# Nanobody changes against a molybdopterin synthase sulfur carrier subunit

The target was the molybdopterin synthase sulfur carrier subunit from Candidatus Schekmanbacteria.

Target sequence: MKVQVHLFANLVKYAPEGRNPFSVKLKPGACVKDLIRHLGIPPEQGKIILVNGRHSNEDTALSEGDEVVFMTLVEGG

Starting nanobody, numbered sequentially along the chain: QVQLQESGGGLVQAGGSLRLSCAASERTEGLLFEGWFRQAPGREREFLAQIRVRNGQPYYAESVKDRTTISRDNAKNTVYLEMNNLNADDTGIYFCAALYLIDSGGIRARIYWGQGTQVTVSS

Folding the sequences together gives this model.
């Protein structure tokens, strides 16, 4: 399945080859945690997660065509 | 609906500078981030810069950070991109984008894109 990812704030540095937004291909049944691992974002990195515009968490299941947004809190620049 | 309108594109000489503007329709409430992106022919959209509206903190792509400035005029609800020392590789369509909270409870957000403005760098 493919999901669209947008990175904001300090997380823009994880954009593959400067592409932002970008698509990621994941195995069927993947969740946000699998996407975070795929991008190489450290687990200790504080972040706000949106899936299809709604606040979500790492355990949220993903579906084909989902839009995922990651951003950091105000500090950390 | 939020509408974004880019302006300031056009033909620029190599070594020159560009200054783009992006005016948002009349609403700053719920606006979290604004940013600038570009797309060269045959390539995917590339991040250039964004700004966190609440505190004005900018974020830049490493490839352009030494020659790029993002700023915002809150009174005009307008974000600006300045980029110096242009070259042919800077040719493309430049887009602004904004991330808004779209409900009174602050639990939904949406990304809005402008239509883009063409920048062409002549050598």
């Amino acid at each position: 399945m493919k999901v669209q990812v947008h990175l904001f704030a300090n997380l823009v540095k994880y954009a593959p080859e400067g592409r932002n937004p970008f698509s990621v291909k994941l195995k069927p049944g993947a969740c946000v945690k699998d996407l975070i691992r795929h991008l190489g974002i450290p687990p200790e990195q504080g972040k706000i997660i949106l899936v299809n515009g709604r606040h979500s968490n790492e355990d949220t299941a993903l579906s084909e065509g989902d839009e995922v947004v990651f951003m950091t809190l105000v500090e950390g620049g | 609906q939020v509408q974004l309108q880019e302006s300031g594109g056009g033909l620029v000489q190599a070594g020159g500078s560009l200054r783009l503007s992006c005016a948002a329709s009349e609403r700053t409430e719920g606006l979290l981030f604004e940013g600038w992106f570009r797309q060269a022919p045959g390539r995917e959209r590339e991040f250039l810069a964004q700004i966190r509206v609440r505190n004005g903190q900018p974020y830049y792509a490493e490839s352009v950070k030494d020659r790029t400035t993002i700023s915002r005029d809150n009174a005009k609800n307008t974000v600006y991109l300045e980029m110096n020392n242009l070259n042919a590789d800077d040719t493309g369509i430049y887009f602004c984008a904004a991330l808004y909270l779209i409900d009174s409870g602050g639990i939904r957000a949406r990304i809005y894109w402008g239509q883009g403005t063409q920048v062409t760098v002549s050598s």

All structures and outcomes here were predicted by computation, and none was measured.

## Tyrosine in place of Phe33, asparagine in place of Arg52, alanine in place of Arg54

These changes were predicted to make the nanobody a far looser binder than the starting design, and were dropped. In CDR1, Phe33 had rested against the target's Phe8, Ala9 and Met71. In CDR2, Arg52 had hydrogen-bonded to the target's Thr72 backbone and lain against its Val74, which the binder's Arg54 only grazed. The mutant could not be placed reliably. A hydroxyl may have suited the nonpolar patch poorly, but no single change could be blamed.

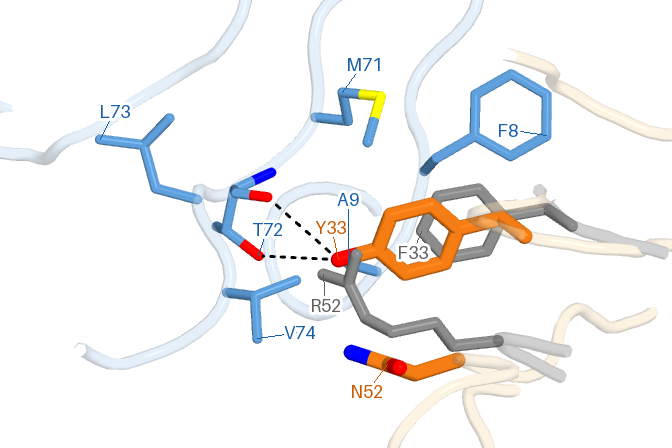
Tyrosine in place of Phe33 and asparagine in place of Arg52 near target Phe8, Met71 and Val74, with old side chains gray, new ones orange and target residues blue. Only one of the repeated predictions is pictured each time, with dashes for its possible hydrogen bonds; only those that persist from model to model count as bonds in the text.

## Tryptophan in place of Tyr59

This CDR2 mutant was about the same in predicted affinity as the working design, which stayed unchanged. Tyrosine had lain against the target's Ala9 and Asn10. Tryptophan kept Ala9, reached Val12 and hydrogen-bonded to Asn10. Those gains may have been offset elsewhere, since binder Phe33 lost target Met71 and binder Arg52 lost its bond to the target's Thr72 backbone.

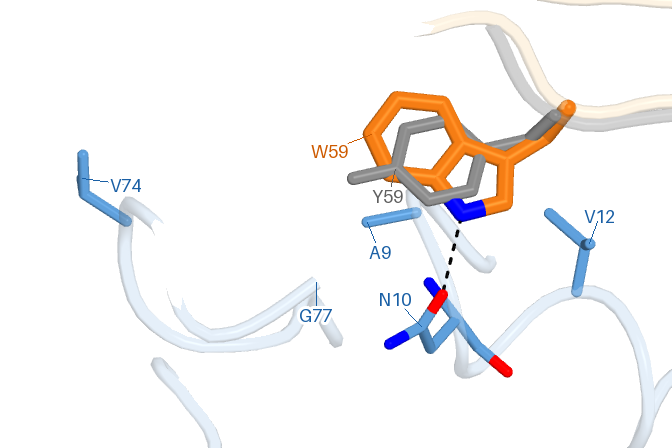
Tryptophan in place of Tyr59, with target Ala9, Asn10 and Val12.

## Leucine in place of Phe33, asparagine in place of Tyr59

Together, these changes seemed to hurt predicted binding badly and were not kept. Both removed aromatic rings that had flanked the target's Ala9, and no dependable arrangement of the complex emerged. The smaller side chains perhaps left that surface poorly covered, although their separate costs were unknown.

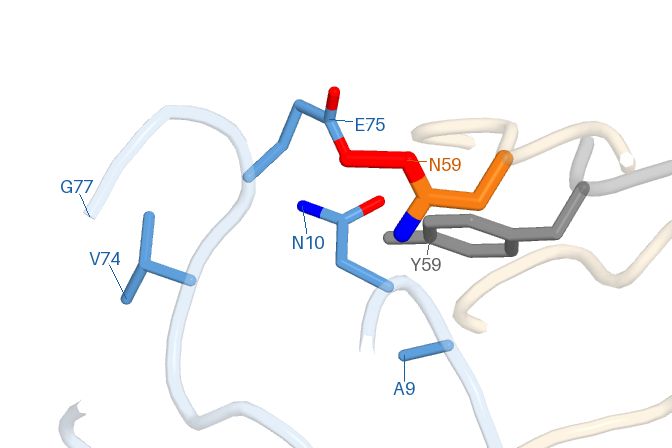
Asparagine in place of Tyr59, with target Ala9 and Asn10.

## Glycine in place of Arg52, tyrosine in place of Gln57, serine in place of Ala109

This combination severely compromised predicted affinity and was discarded. Glycine removed the CDR2 side chain that had reached the target's Thr72 and Val74, while binder Gln57 had had no lasting contact to lose. In CDR3, Ala109 had formed a backbone hydrogen bond with target Gly53, which serine could in principle also make. With the mutant's placement uncertain, the contacts did not identify the cause.

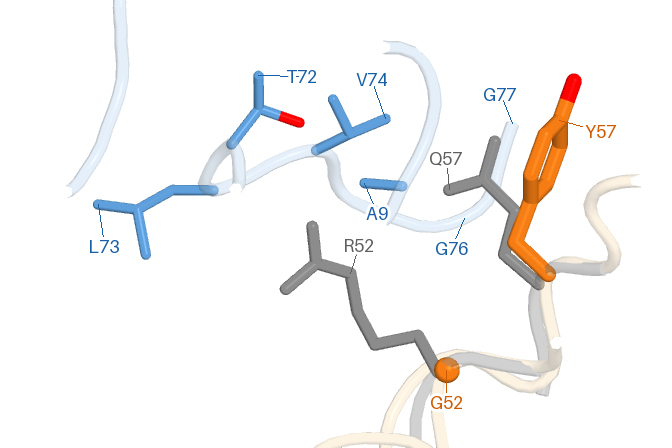
Glycine in place of Arg52 and tyrosine in place of Gln57, with target Ala9, Thr72 and Val74.

## Glycine in place of Phe33, leucine in place of Arg54, lysine in place of Arg108

The resulting nanobody was modelled as a much looser binder, with no reliable position on the target, and was set aside. Binder Arg54 had made little contact. In CDR3, lysine retained the positive charge that Arg108 had held near the target's own Arg54. Stripping the ring from binder Phe33, which had covered target Phe8, Ala9 and Met71, was the most plausible cause, though it was not tested alone.

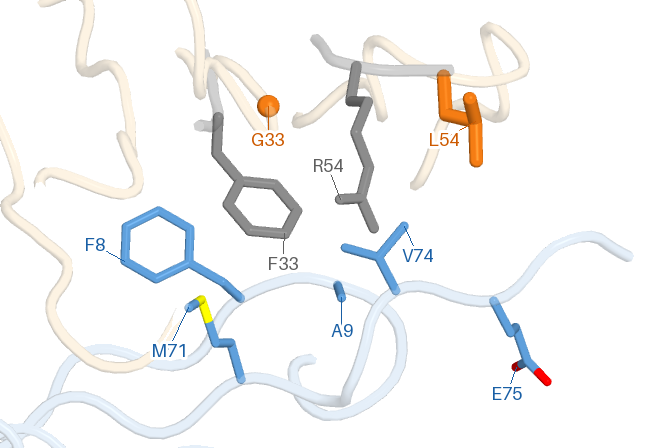
Glycine in place of Phe33 and leucine in place of Arg54, with target Phe8, Met71 and Val74.

## Aspartate in place of Gly106, phenylalanine in place of Ile107

This CDR3 mutant was predicted to bind more tightly and became the working design. Ile107 had only skimmed the target's Gly53, Arg54 and His55, whereas phenylalanine settled against its Ile48, Leu50 and His55. Gly106 had made no stable contact, and aspartate just brushed target His55. A broad ring covering exposed hydrophobic side chains was the likelier source of the gain, but the aspartate could also have contributed.

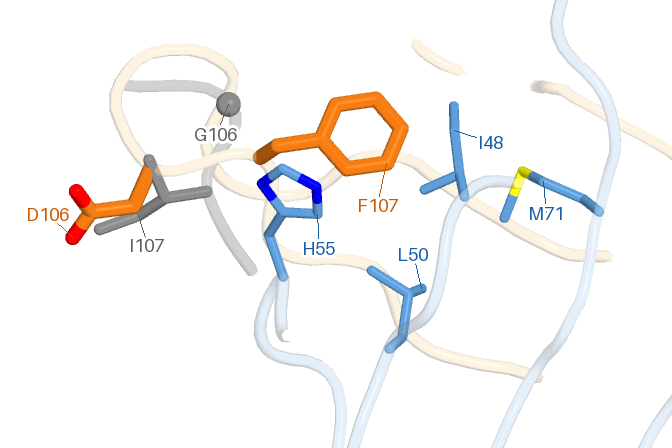
Phenylalanine in place of Ile107 and aspartate in place of Gly106, with target Ile48, Leu50 and His55.

## Glutamine in place of Tyr59

Glutamine appeared to weaken predicted binding, so tyrosine stayed. The new side chain still met the target's Ala9 and Asn10, but the binder's framework Arg45 lost its backbone hydrogen bond with target Asn20. A flexible polar chain may have supported this edge of the interface less well than a flat ring.

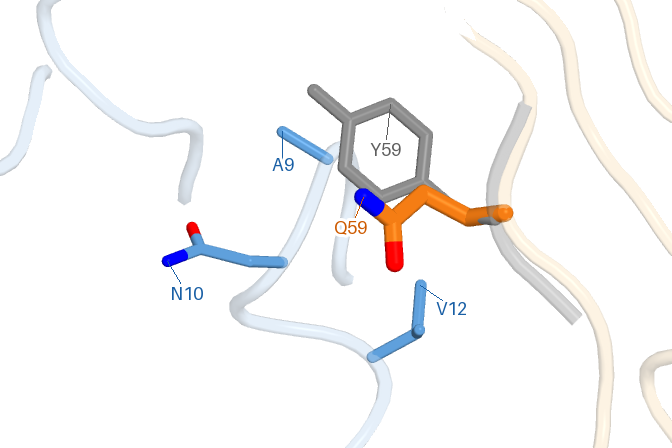
Glutamine in place of Tyr59, with target Ala9, Asn10 and Val12.

## Valine in place of Ile111

This CDR3 change left predicted affinity about level with the working design and was not adopted. Valine lay against the target's His6 and Phe8, as isoleucine had. The extra carbon of isoleucine apparently added little against this strand.

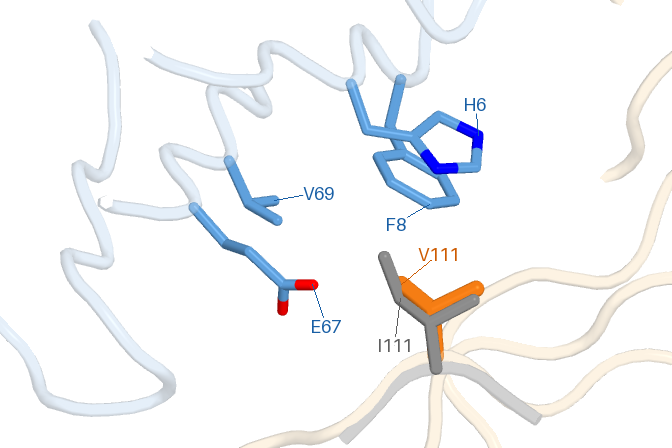
Valine in place of Ile111, with target His6, Phe8 and Val69.

## Glutamine in place of Ala109

Glutamine was predicted to loosen binding drastically, and alanine was retained. Ala109 had bonded backbone to backbone with the target's Gly53, but the mutant had no trustworthy bound position. Such a bond draws the chains close together, so there was probably too little room for a long polar side chain. The earlier loss with serine fitted that reading, although other changes had accompanied it.

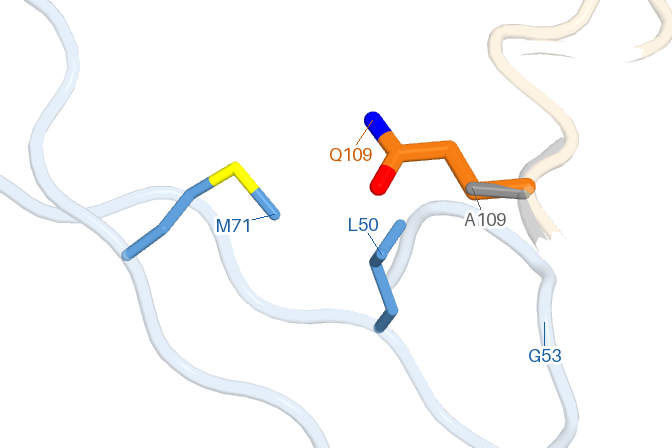
Glutamine in place of Ala109, with target Leu50, Gly53 and Met71.

## Glutamate in place of Gln50, threonine in place of Pro58, tryptophan in place of Tyr59

This CDR2 mutant was computed to be a tighter binder than the working design and replaced it. Like glutamine, Glu50 lay against target Phe8 and hydrogen-bonded to the target's Ala9 backbone. Binder position 58 had no persistent contact before or after. Trp59 again added target Val12 and a hydrogen bond to Asn10.

The gain came even though binder Phe47 lost target Asn20 and binder Arg52 lost its bonds to the target's Thr72 and Leu73 backbone. Tryptophan alone had been neutral in an earlier background, so the credit belonged to the combination.

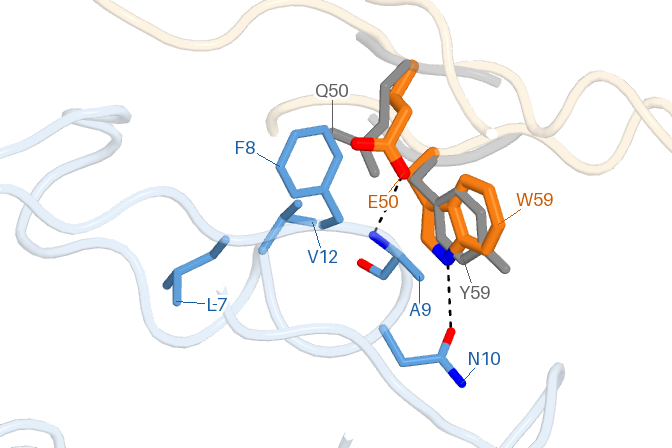
Glutamate in place of Gln50 and tryptophan in place of Tyr59, with target Phe8, Ala9, Asn10 and Val12.

## Lysine in place of Asn55, leucine in place of Trp59

This CDR2 pair seemed to impair modelled binding and was dropped. Asn55 had hydrogen-bonded to the target's Glu75, while lysine merely lay against it despite their opposite charges. Leucine kept target Ala9 and Val12 but could not hydrogen-bond to Asn10. Either lost bond might have mattered.

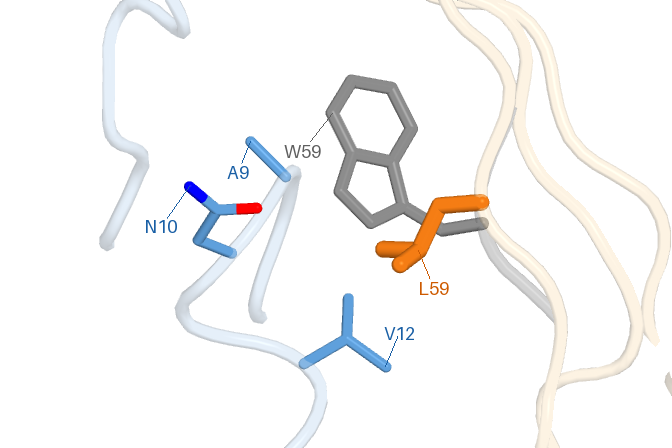
Leucine in place of Trp59, with target Ala9, Asn10 and Val12.

## Aspartate in place of Glu50, asparagine in place of Gln57, valine in place of Phe107

These shorter side chains sharply reduced predicted affinity and were not carried forward. Asp50 kept the bond to the target's Ala9 backbone but no longer reached Phe8, and Asn57 lost a faint contact with target Asn10. Val107 stayed against target His55 and formed a backbone bond with it, but gave up Ile48 and Leu50. Binder Phe33 regained target Met71 and binder Phe47 regained Asn20, which apparently did not make up for the hydrophobic surface uncovered.

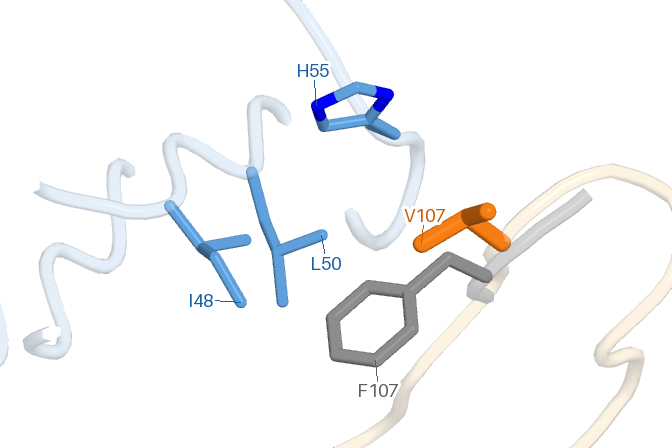
Valine in place of Phe107, with target Ile48, Leu50 and His55.

## Phenylalanine in place of Leu99, isoleucine in place of Asp106

These CDR3 changes were predicted to produce a far looser binder, and the working design stood. Leu99 had sat against the target's Phe8 and Met71, and phenylalanine additionally reached Leu50 and Val69. Ile106 grazed target His55 but lost aspartate's slight contact with target Arg54, along with the complementary charge. Binder Arg45 also lost its backbone bond with target Asn20. The larger ring may have shifted the nanobody, or the lost charge may have mattered. Either way, wider contact did not mean a better fit.

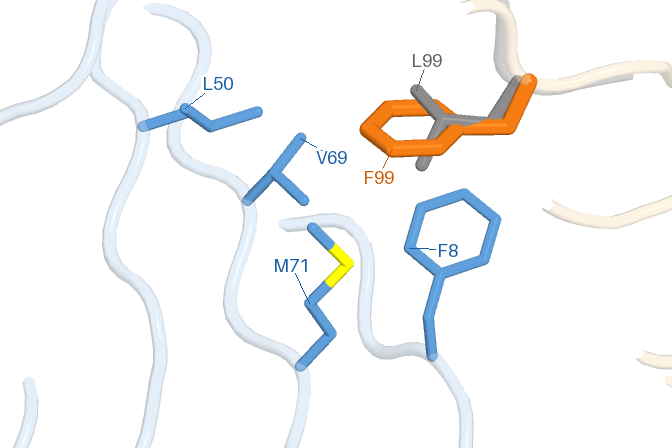
Phenylalanine in place of Leu99, with target Phe8, Leu50, Val69 and Met71.

## Isoleucine in place of Leu99

This mutant was expected to bind far more weakly than the working design and was discarded. Leucine had fitted against the target's Phe8 and Met71, but with isoleucine the complex could not be modelled with confidence. The two residues are equal in size and similarly hydrophobic, which pointed to shape. Branching next to the backbone may have disturbed either the contact or the base of CDR3.

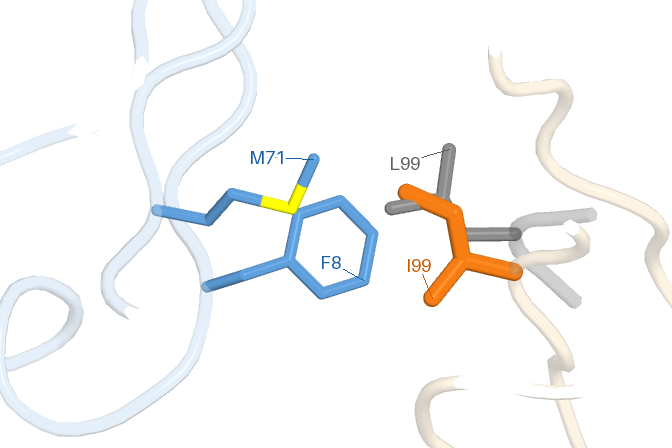
Isoleucine in place of Leu99, with target Phe8 and Met71.

## Tyrosine in place of Trp59, phenylalanine in place of Leu99, glutamine in place of Phe107

This set appeared very damaging to predicted binding, gave no dependable complex and was dropped. Tyrosine had been tolerated at binder position 59 before, so suspicion fell on CDR3. There, Phe99 again displaced the leucine beside target Phe8 and Met71, and a polar glutamine replaced the ring covering target Ile48 and Leu50. Their effects could not be separated.

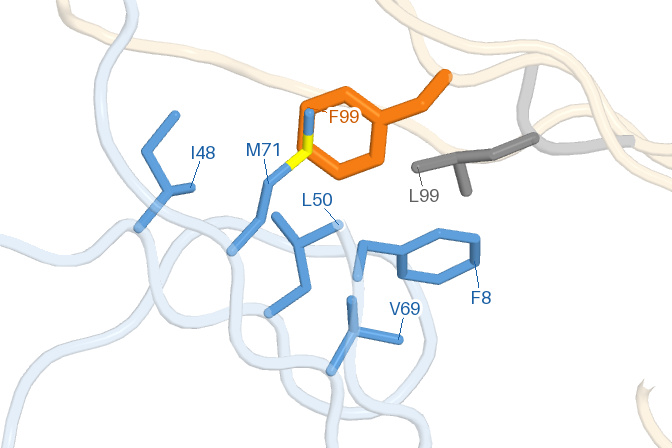
Phenylalanine in place of Leu99, with target Phe8, Leu50, Val69 and Met71.

## Alanine in place of Arg52

This change boosted predicted affinity and was kept. Having lost its backbone bonds, Arg52 had only grazed the target's Glu75. Alanine sat against target Val74, binder Phe33 and Asn55 also gained contact with that valine, and binder Arg54 reached target Gly76. Removing the long side chain apparently let the target's C-terminal tail lie closer. Asparagine and glycine had been tried here only alongside other changes, so those losses had not shown that arginine was needed.

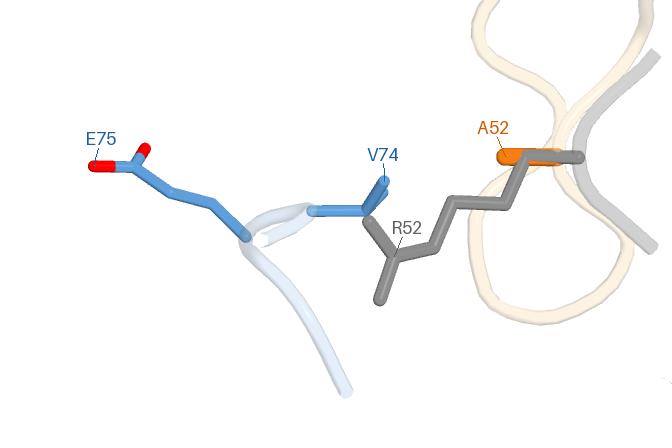
Alanine in place of Arg52, with target Val74 and Glu75.

## The final design and what the target favored

The Ala52 mutant was the best design overall, predicted to bind far better than the start and with a confidently modelled interface. It also carried Glu50, Thr58, Trp59, Asp106 and Phe107.

Final sequence: QVQLQESGGGLVQAGGSLRLSCAASERTEGLLFEGWFRQAPGREREFLAEIAVRNGQTWYAESVKDRTTISRDNAKNTVYLEMNNLNADDTGIYFCAALYLIDSGDFRARIYWGQGTQVTVSS

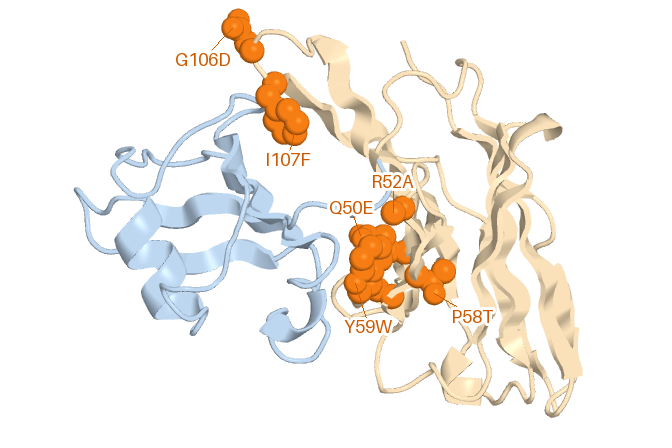
The final complex, with the target pale blue, the binder pale orange and the side chains that differ from the start as orange spheres.

The predictions favored close hydrophobic cover of the target's Phe8 and Met71 by binder Phe33 and Leu99, with isoleucine or valine at binder position 111 beside target His6 and Phe8. They also favored an aromatic ring at binder position 107, over target Ile48 and Leu50, which arrived together with Asp106. Alanine suited binder position 109, at target Gly53, and position 52, at target Val74.

Around target Ala9, the better designs had a side chain at binder position 50 long enough to reach Phe8 while bonding to the backbone, and tyrosine or tryptophan at 59. Binder Asn55 hydrogen-bonded to target Glu75. The framework residues Phe37, Glu44, Arg45, Phe47 and Trp113 were never varied but formed the remaining side of the interface, including a salt bridge from Glu44 to target Arg19.

The clearest changes to avoid, each predicted to weaken binding on its own, were isoleucine at binder position 99 and glutamine at 59 or 109. Replacing Phe33 or Phe107, or putting phenylalanine at 99, also went with large predicted losses, though always in combination with other changes.